# Substitutions in a minibinder against a Pontibacter DUF4625 protein

The surface covered by the binder was a stretch of β-strands and adjoining loops on a DUF4625 domain-containing protein from Pontibacter. It offered a strand edge with backbone groups available for hydrogen bonding, beside a patch of aromatic and aliphatic side chains. Every structure and every effect on binding described here came from computation, not from experiment.

Target sequence: MKLKTLLASMVAVVTFTACEDIFEGGSLQPDGSTPSLTINNPGKNQAITAAGGLRVNITAVDKDNVENLNFTLRGETAEKAVLNFSMQPGKRVVEFDTTVNVSGIAPGTYKLVVAATDKRTNLSTKEVTVNVK

Starting minibinder, 83 residues: DEARRAARALRRIGRTQARRFARSPVGEDVTFDDDDDDAGGNYRMTMTLLSATDDEASFRFDVRDADGDVTRFYMTLSRELLQ

In the starting model, the binder's fourth strand ran along that edge, with Y74, T76 and S78 pairing backbone to backbone with target S86, N84 and V82. Side chains from this strand, the loop after it and the first helix covered the hydrophobic patch. Each step made one substitution in the running best, initially the starting design, and was compared with it.

## Step 1: Position 73

Basically, F to E at position 73 pushed predicted binding sharply downward. Binder F73, on the fourth strand, had rested against target F85 and M87, and the glutamate variant could not be placed reliably on the target. Trading an aromatic ring for a charge probably removed nonpolar packing and left a carboxylate in surroundings that could not solvate it.

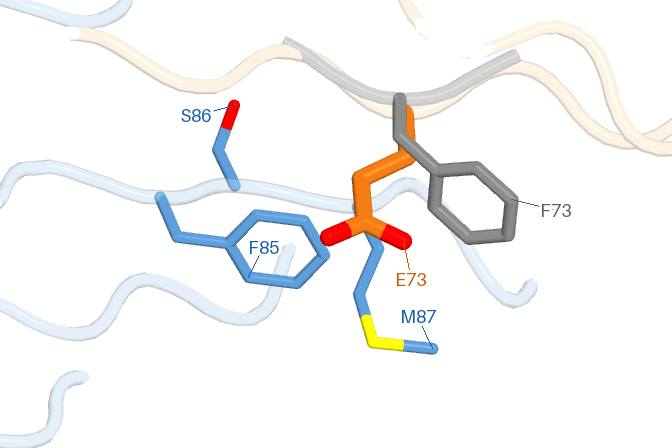
F to E at position 73, overlaid on the earlier pose, with the old side chain in gray, the new one in orange and target F85, S86 and M87 in blue. The close-ups each come from a single predicted structure, whose polar contacts are dashed; the text follows the consensus of the predictions, so the two can differ.

## Step 2: Position 60

R to E at position 60 probably made no difference to binding, as modeled. Neither residue kept up a contact with the target from this site on the binder's third strand, which may be why even a charge reversal was tolerated. The running best kept R60.

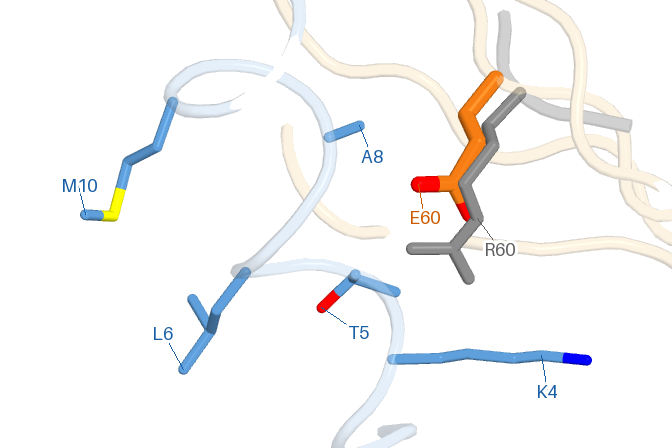
R to E at position 60, with target K4, T5, L6, A8 and M10.

## Step 3: Position 80

I judged E to A at position 80 neutral for predicted binding. Binder E80, in the loop after the fourth strand, only grazed target V82 and the stretch from S103 to A106, and alanine still brushed G104 and I105. The glutamate seemed to contribute little, but removing it gained nothing, so it stayed.

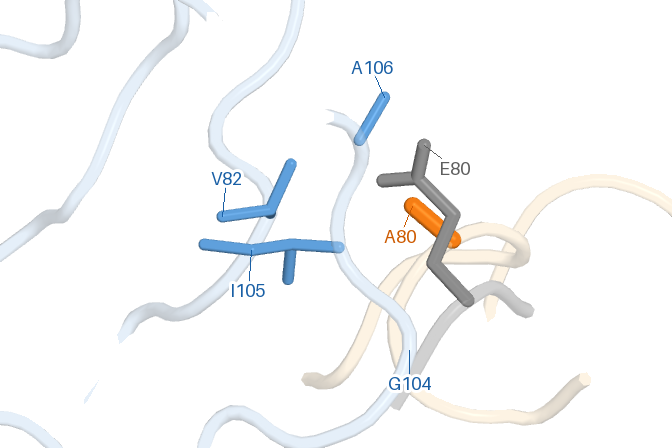
E to A at position 80, with target V82, G104, I105 and A106.

## Step 4: Position 49

When L to N at position 49 was modeled, the complex was strongly destabilized. Binder L49, on the second strand, had no lasting contact with the target, yet the variant had no dependable binding arrangement. The contacts did not explain this, although the leucine may have supported the binder's own fold.

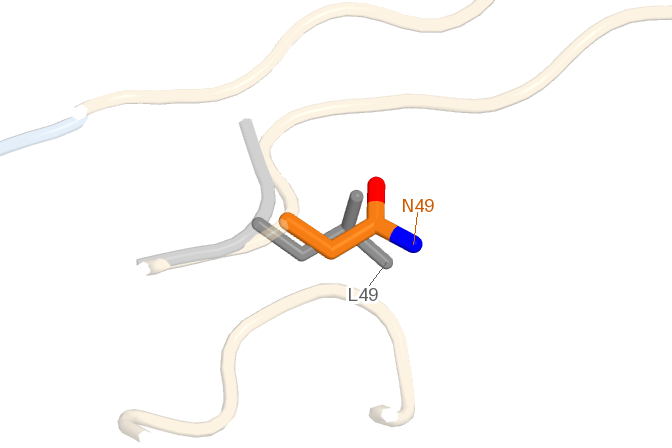
L to N at position 49, overlaid on the earlier pose, with no target residue near enough to draw.

## Step 5: Position 77

From what the model said, L to M at position 77 likely had no effect on binding. Binder L77, on the fourth strand, lay against target L83, whereas methionine touched V82 and L83 only lightly. Another nonpolar side chain of similar size was apparently adequate despite the looser contact. Leucine was retained.

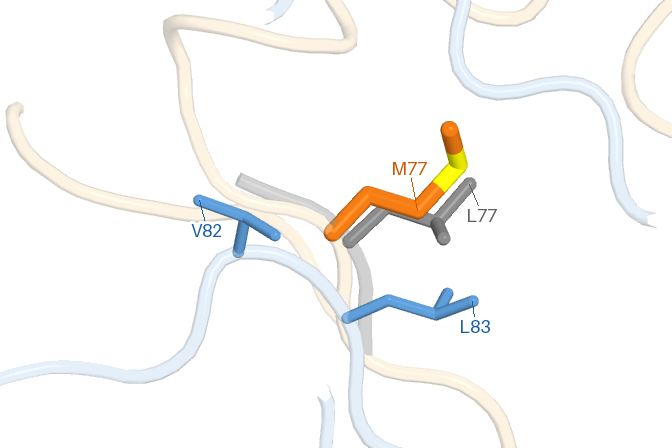
L to M at position 77, with target V82 and L83.

## Step 6: Position 80

The modeled interface after E to I at position 80 was plausibly as stable as before. Isoleucine settled against target G104 and I105, which glutamate had only skimmed, but the binder shifted and its L81 lost contact with target I105. One nonpolar contact may simply have replaced another, and the substitution was not kept.

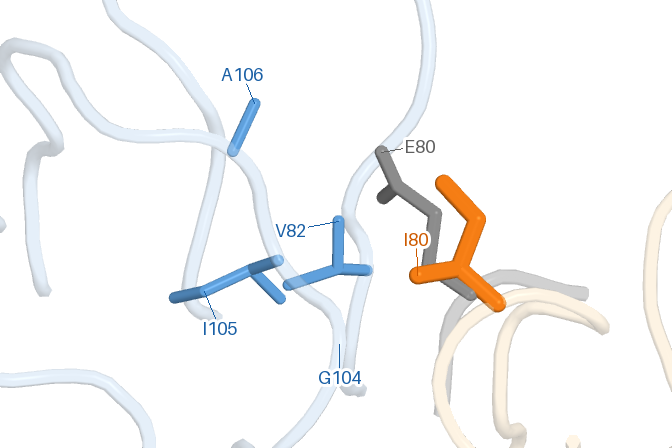
E to I at position 80, with target V82, G104, I105 and A106.

## Step 7: Position 27

Basically, G to W at position 27 pushed computed binding downward. Neither residue engaged the target consistently from the binder's first strand. The pose moved, however, breaking the salt bridge from binder D55 to target K80 and the contact of binder L81 with target V82. A bulky ring in place of glycine may have distorted the binder and disturbed the interface indirectly.

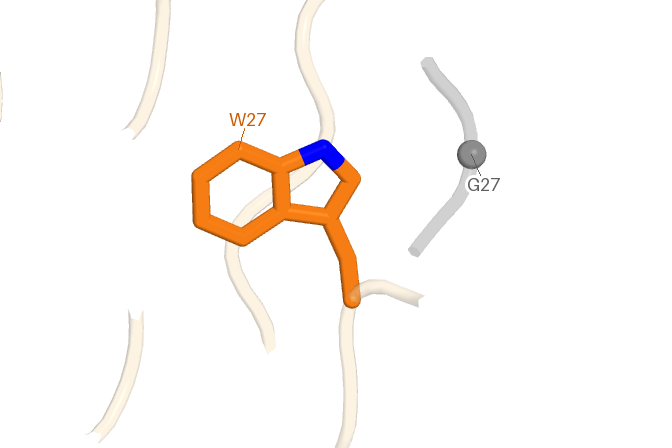
G to W at position 27, with the old binder overlaid on the new pose and no target residue near enough to draw.

## Step 8: Position 75

M to H at position 75 probably impaired binding severely, according to the prediction. Binder M75, on the fourth strand, had leaned on target F85, and with histidine no trustworthy pose emerged. A rigid, polar imidazole was presumably a poor match for a site that had held a flexible, nonpolar chain.

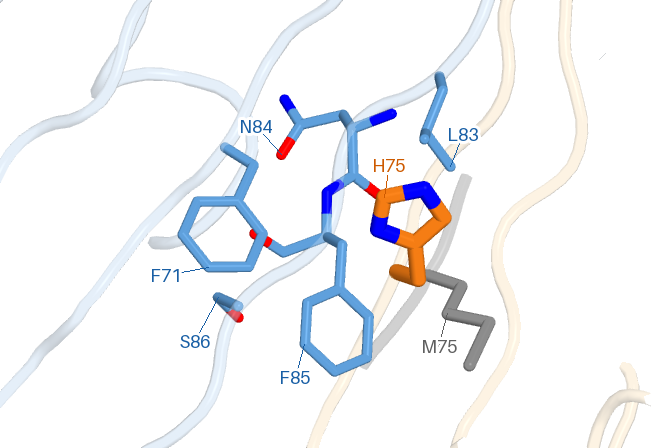
M to H at position 75, overlaid on the earlier pose, with target F71, L83, N84, F85 and S86.

## Step 9: Position 10

I called L to A at position 10 neutral for predicted binding. Binder L10, on the first helix, had touched target F85 and F96, while alanine held no regular contact. The pose shifted, binder F32 met target L7, and binder L81 left target V82. The new contact may have offset the losses, so the tie did not establish that leucine was idle. L10 stayed.

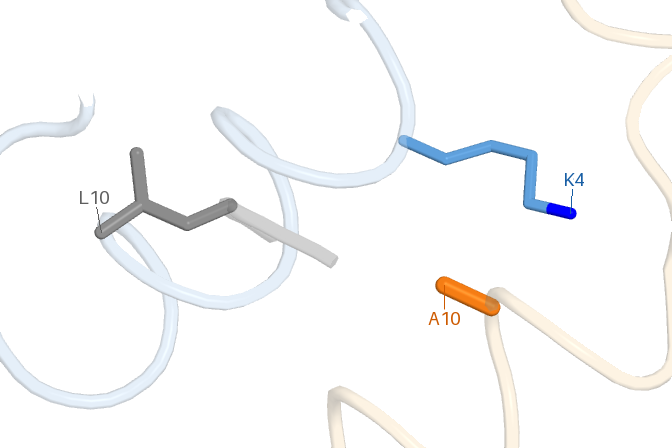
L to A at position 10, with the old binder overlaid on the new pose and target K4 drawn.

## Step 10: Position 76

When T to H at position 76 was modeled, the complex was destabilized. Histidine preserved the fourth strand's backbone hydrogen bonding to target N84 and added packing against that residue, so the contacts did not account for the decline. One possibility was that β-branched threonine, which favors extended backbones, held the pairing strand in shape better.

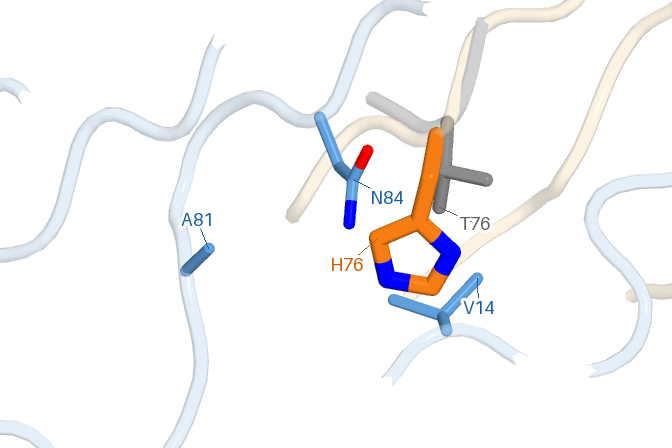
T to H at position 76, with target V14, A81 and N84.

## Step 11: Position 81

From what the model said, L to K at position 81 likely diminished binding by a wide margin. Binder L81 had nestled among target V82, V102 and I105 from the loop beyond the fourth strand. The lysine variant found no convincing placement, probably because this aliphatic cluster could not compensate for burying a charged amine.

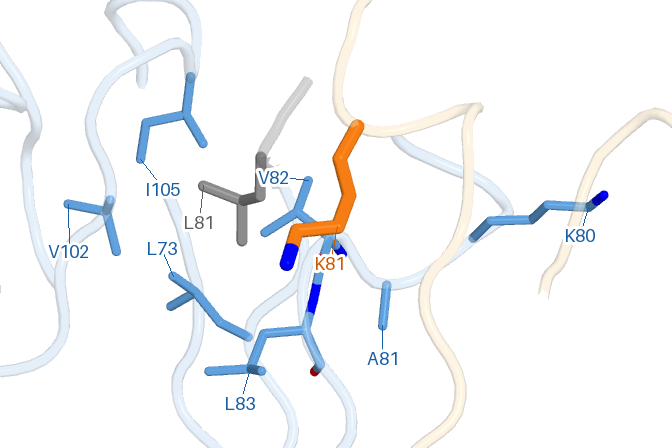
L to K at position 81, overlaid on the earlier pose, with target residues including V82, L83, V102 and I105.

## Step 12: Position 6

The predicted interface after A to L at position 6 was plausibly much less stable. Binder A6, on the first helix, had fitted against target F85 and M87, and with leucine the binder's position became uncertain. Although leucine suited the nonpolar chemistry, there may have been room for little more than a methyl group.

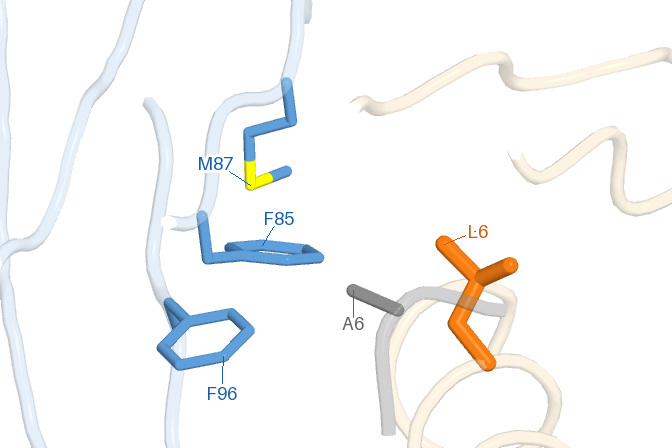
A to L at position 6, overlaid on the earlier pose, with target F85, M87 and F96.

## Step 13: Position 10

Basically, L to K at position 10 moved predicted binding neither up nor down. Lysine gave up the helix residue's contacts with target F85 and F96 without forming lasting ones, and the binder adopted a different pose. As with alanine, rearrangement may have absorbed the change, so this was no evidence that the patch welcomed a charge. The running best was unchanged.

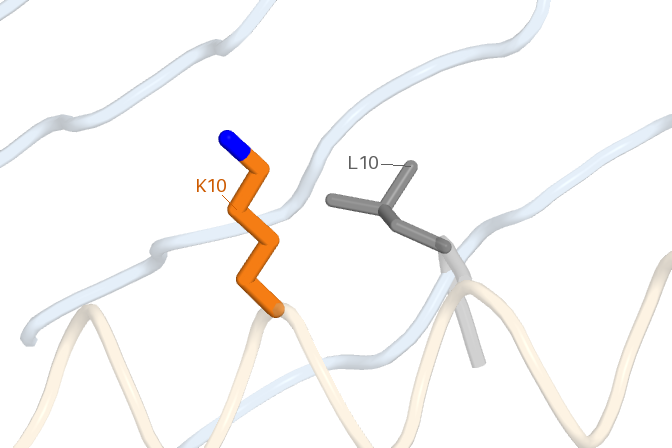
L to K at position 10, with the old binder overlaid on the new pose and no target residue near enough to draw.

## Step 14: Position 55

D to Y at position 55 probably weakened binding greatly, as computed. Binder D55 had reached from a loop to form a salt bridge with target K80, and the tyrosine variant lacked a well-defined pose. Loss of the charge pair was a reasonable explanation, though the large ring could also have upset the loop.

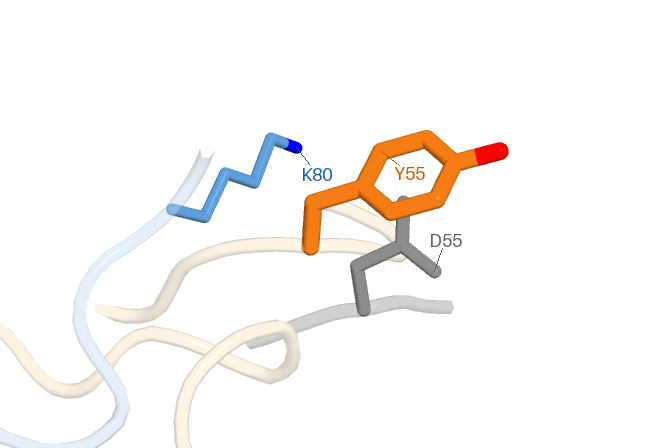
D to Y at position 55, overlaid on the earlier pose, with target K80.

## Step 15: Position 6

I rated A to I at position 6 a heavy loser for predicted binding. Where the binder's alanine had sat against target F85 and M87, isoleucine gave no reliable complex. Its β-branching is less suited to a helix, but helix-friendly leucine had also fared badly, making excess bulk the likelier shared cause.

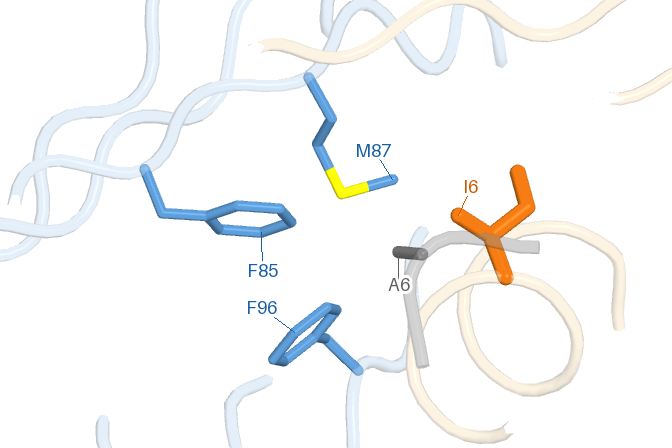
A to I at position 6, with target F85, M87 and F96.

## Step 16: Position 52

When A to S at position 52 was modeled, the complex was stabilized. Neither residue made persistent contact with the target from the binder's second strand, so no direct interaction explained the gain. The added hydroxyl might have influenced the binder's local structure. S52 was carried forward in the new running best.

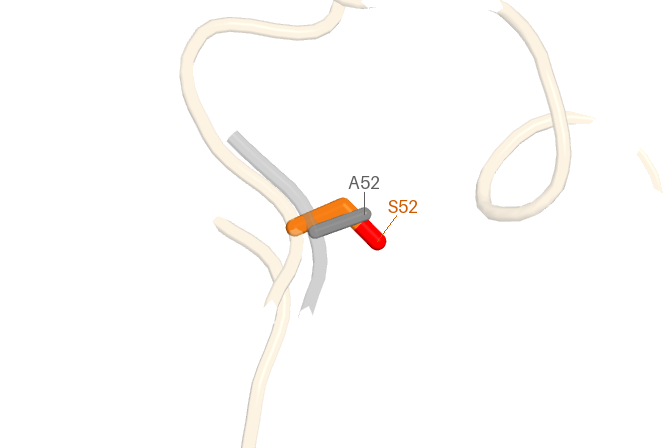
A to S at position 52, with no target residue near enough to draw.

## Step 17: Position 75

From what the model said, M to L at position 75 likely enhanced binding greatly. In the running best, binder M75 now contacted target L83 as well as F85, and leucine kept both partners. Elsewhere, binder L10 gained contact with target V100, while binder A3 parted from target F96.

Leucine is nonpolar, unlike the histidine tried earlier, and has fewer rotatable bonds than methionine. It may therefore have filled the site at a lower cost in flexibility and let the helix settle differently. L75 joined S52 in the running best.

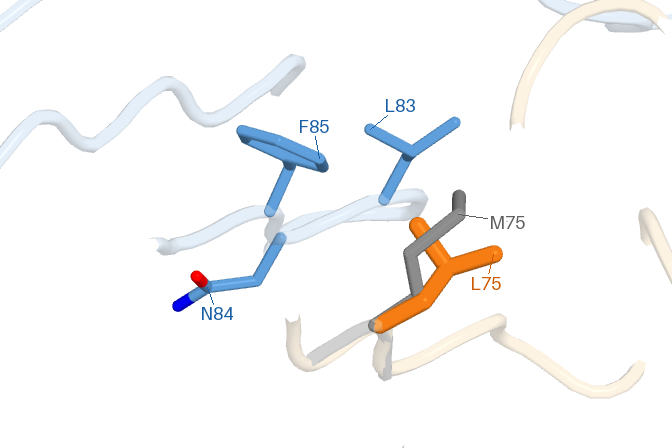
M to L at position 75, with target L83, N84 and F85.

## Step 18: Position 80

The computed interface after E to P at position 80 was plausibly about as stable as before. The binder's glutamate had made glancing contact with target V82, S103, G104 and A106, whereas proline rested on I105. As with isoleucine, closer nonpolar contact from this loop position brought no net benefit, and E80 remained.

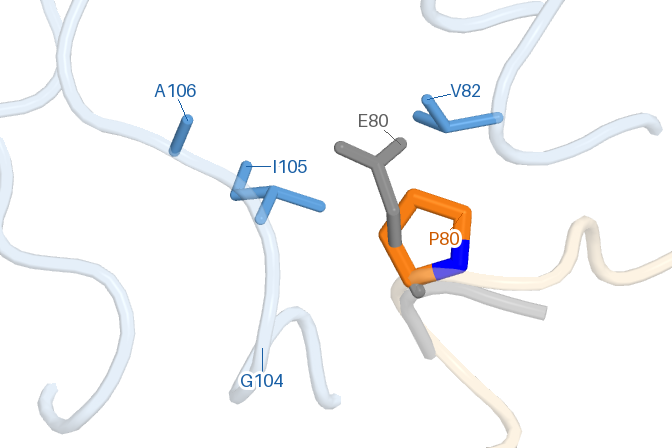
E to P at position 80, with target V82, G104, I105 and A106.

## The resulting design

The overall best design: DEARRAARALRRIGRTQARRFARSPVGEDVTFDDDDDDAGGNYRMTMTLLSSTDDEASFRFDVRDADGDVTRFYLTLSRELLQ

It carried A to S at position 52 and M to L at position 75. Its predicted binding was far better than that of the starting design, and its interface was modeled with confidence.

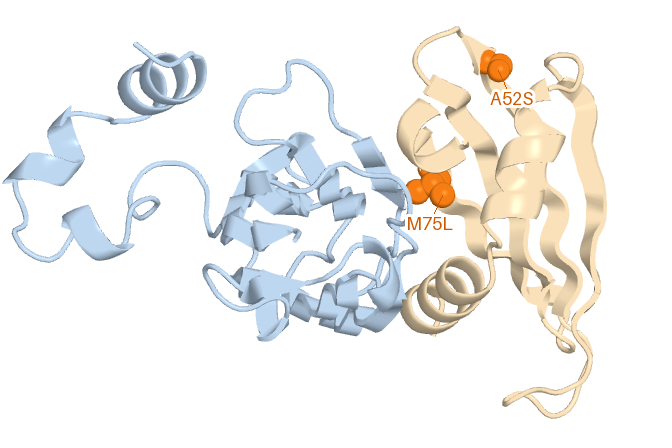
The whole final complex, with the target in pale blue, the binder in pale orange and the substituted side chains S52 and L75 as orange spheres.

## What this target wants from a binder

The predictions favored a binder strand paired with the target edge at V82, N84 and S86, with nonpolar side chains covering the patch alongside. In the final model, binder F73 met target F85 and M87, binder L75 met target L83 and F85, and binder L81 sat among target V82, L83, V102 and I105. The polar or charged replacement tried at each of these positions was very costly. Shape seemed to matter too, since leucine far surpassed methionine at position 75, although the two were interchangeable at position 77.

Around that core, the models preferred a small alanine at binder position 6, threonine over histidine at position 76, and an aspartate at position 55 facing target K80. The helix also formed hydrogen bonds from binder A7 to target T98 and from binder R11 to the backbone of target D97, neither of which was tested. Binder positions 60 and 80 tolerated what was tried, as did position 10, though there the pose changed.

Away from the interface, the predictions favored serine at binder position 52, leucine at 49 and glycine at 27, possibly through effects on the binder's own structure. They argued against putting charge or polarity into the main hydrophobic contacts, adding bulk at position 6, giving up the salt bridge, and assuming that a residue is free to change just because it does not touch the target.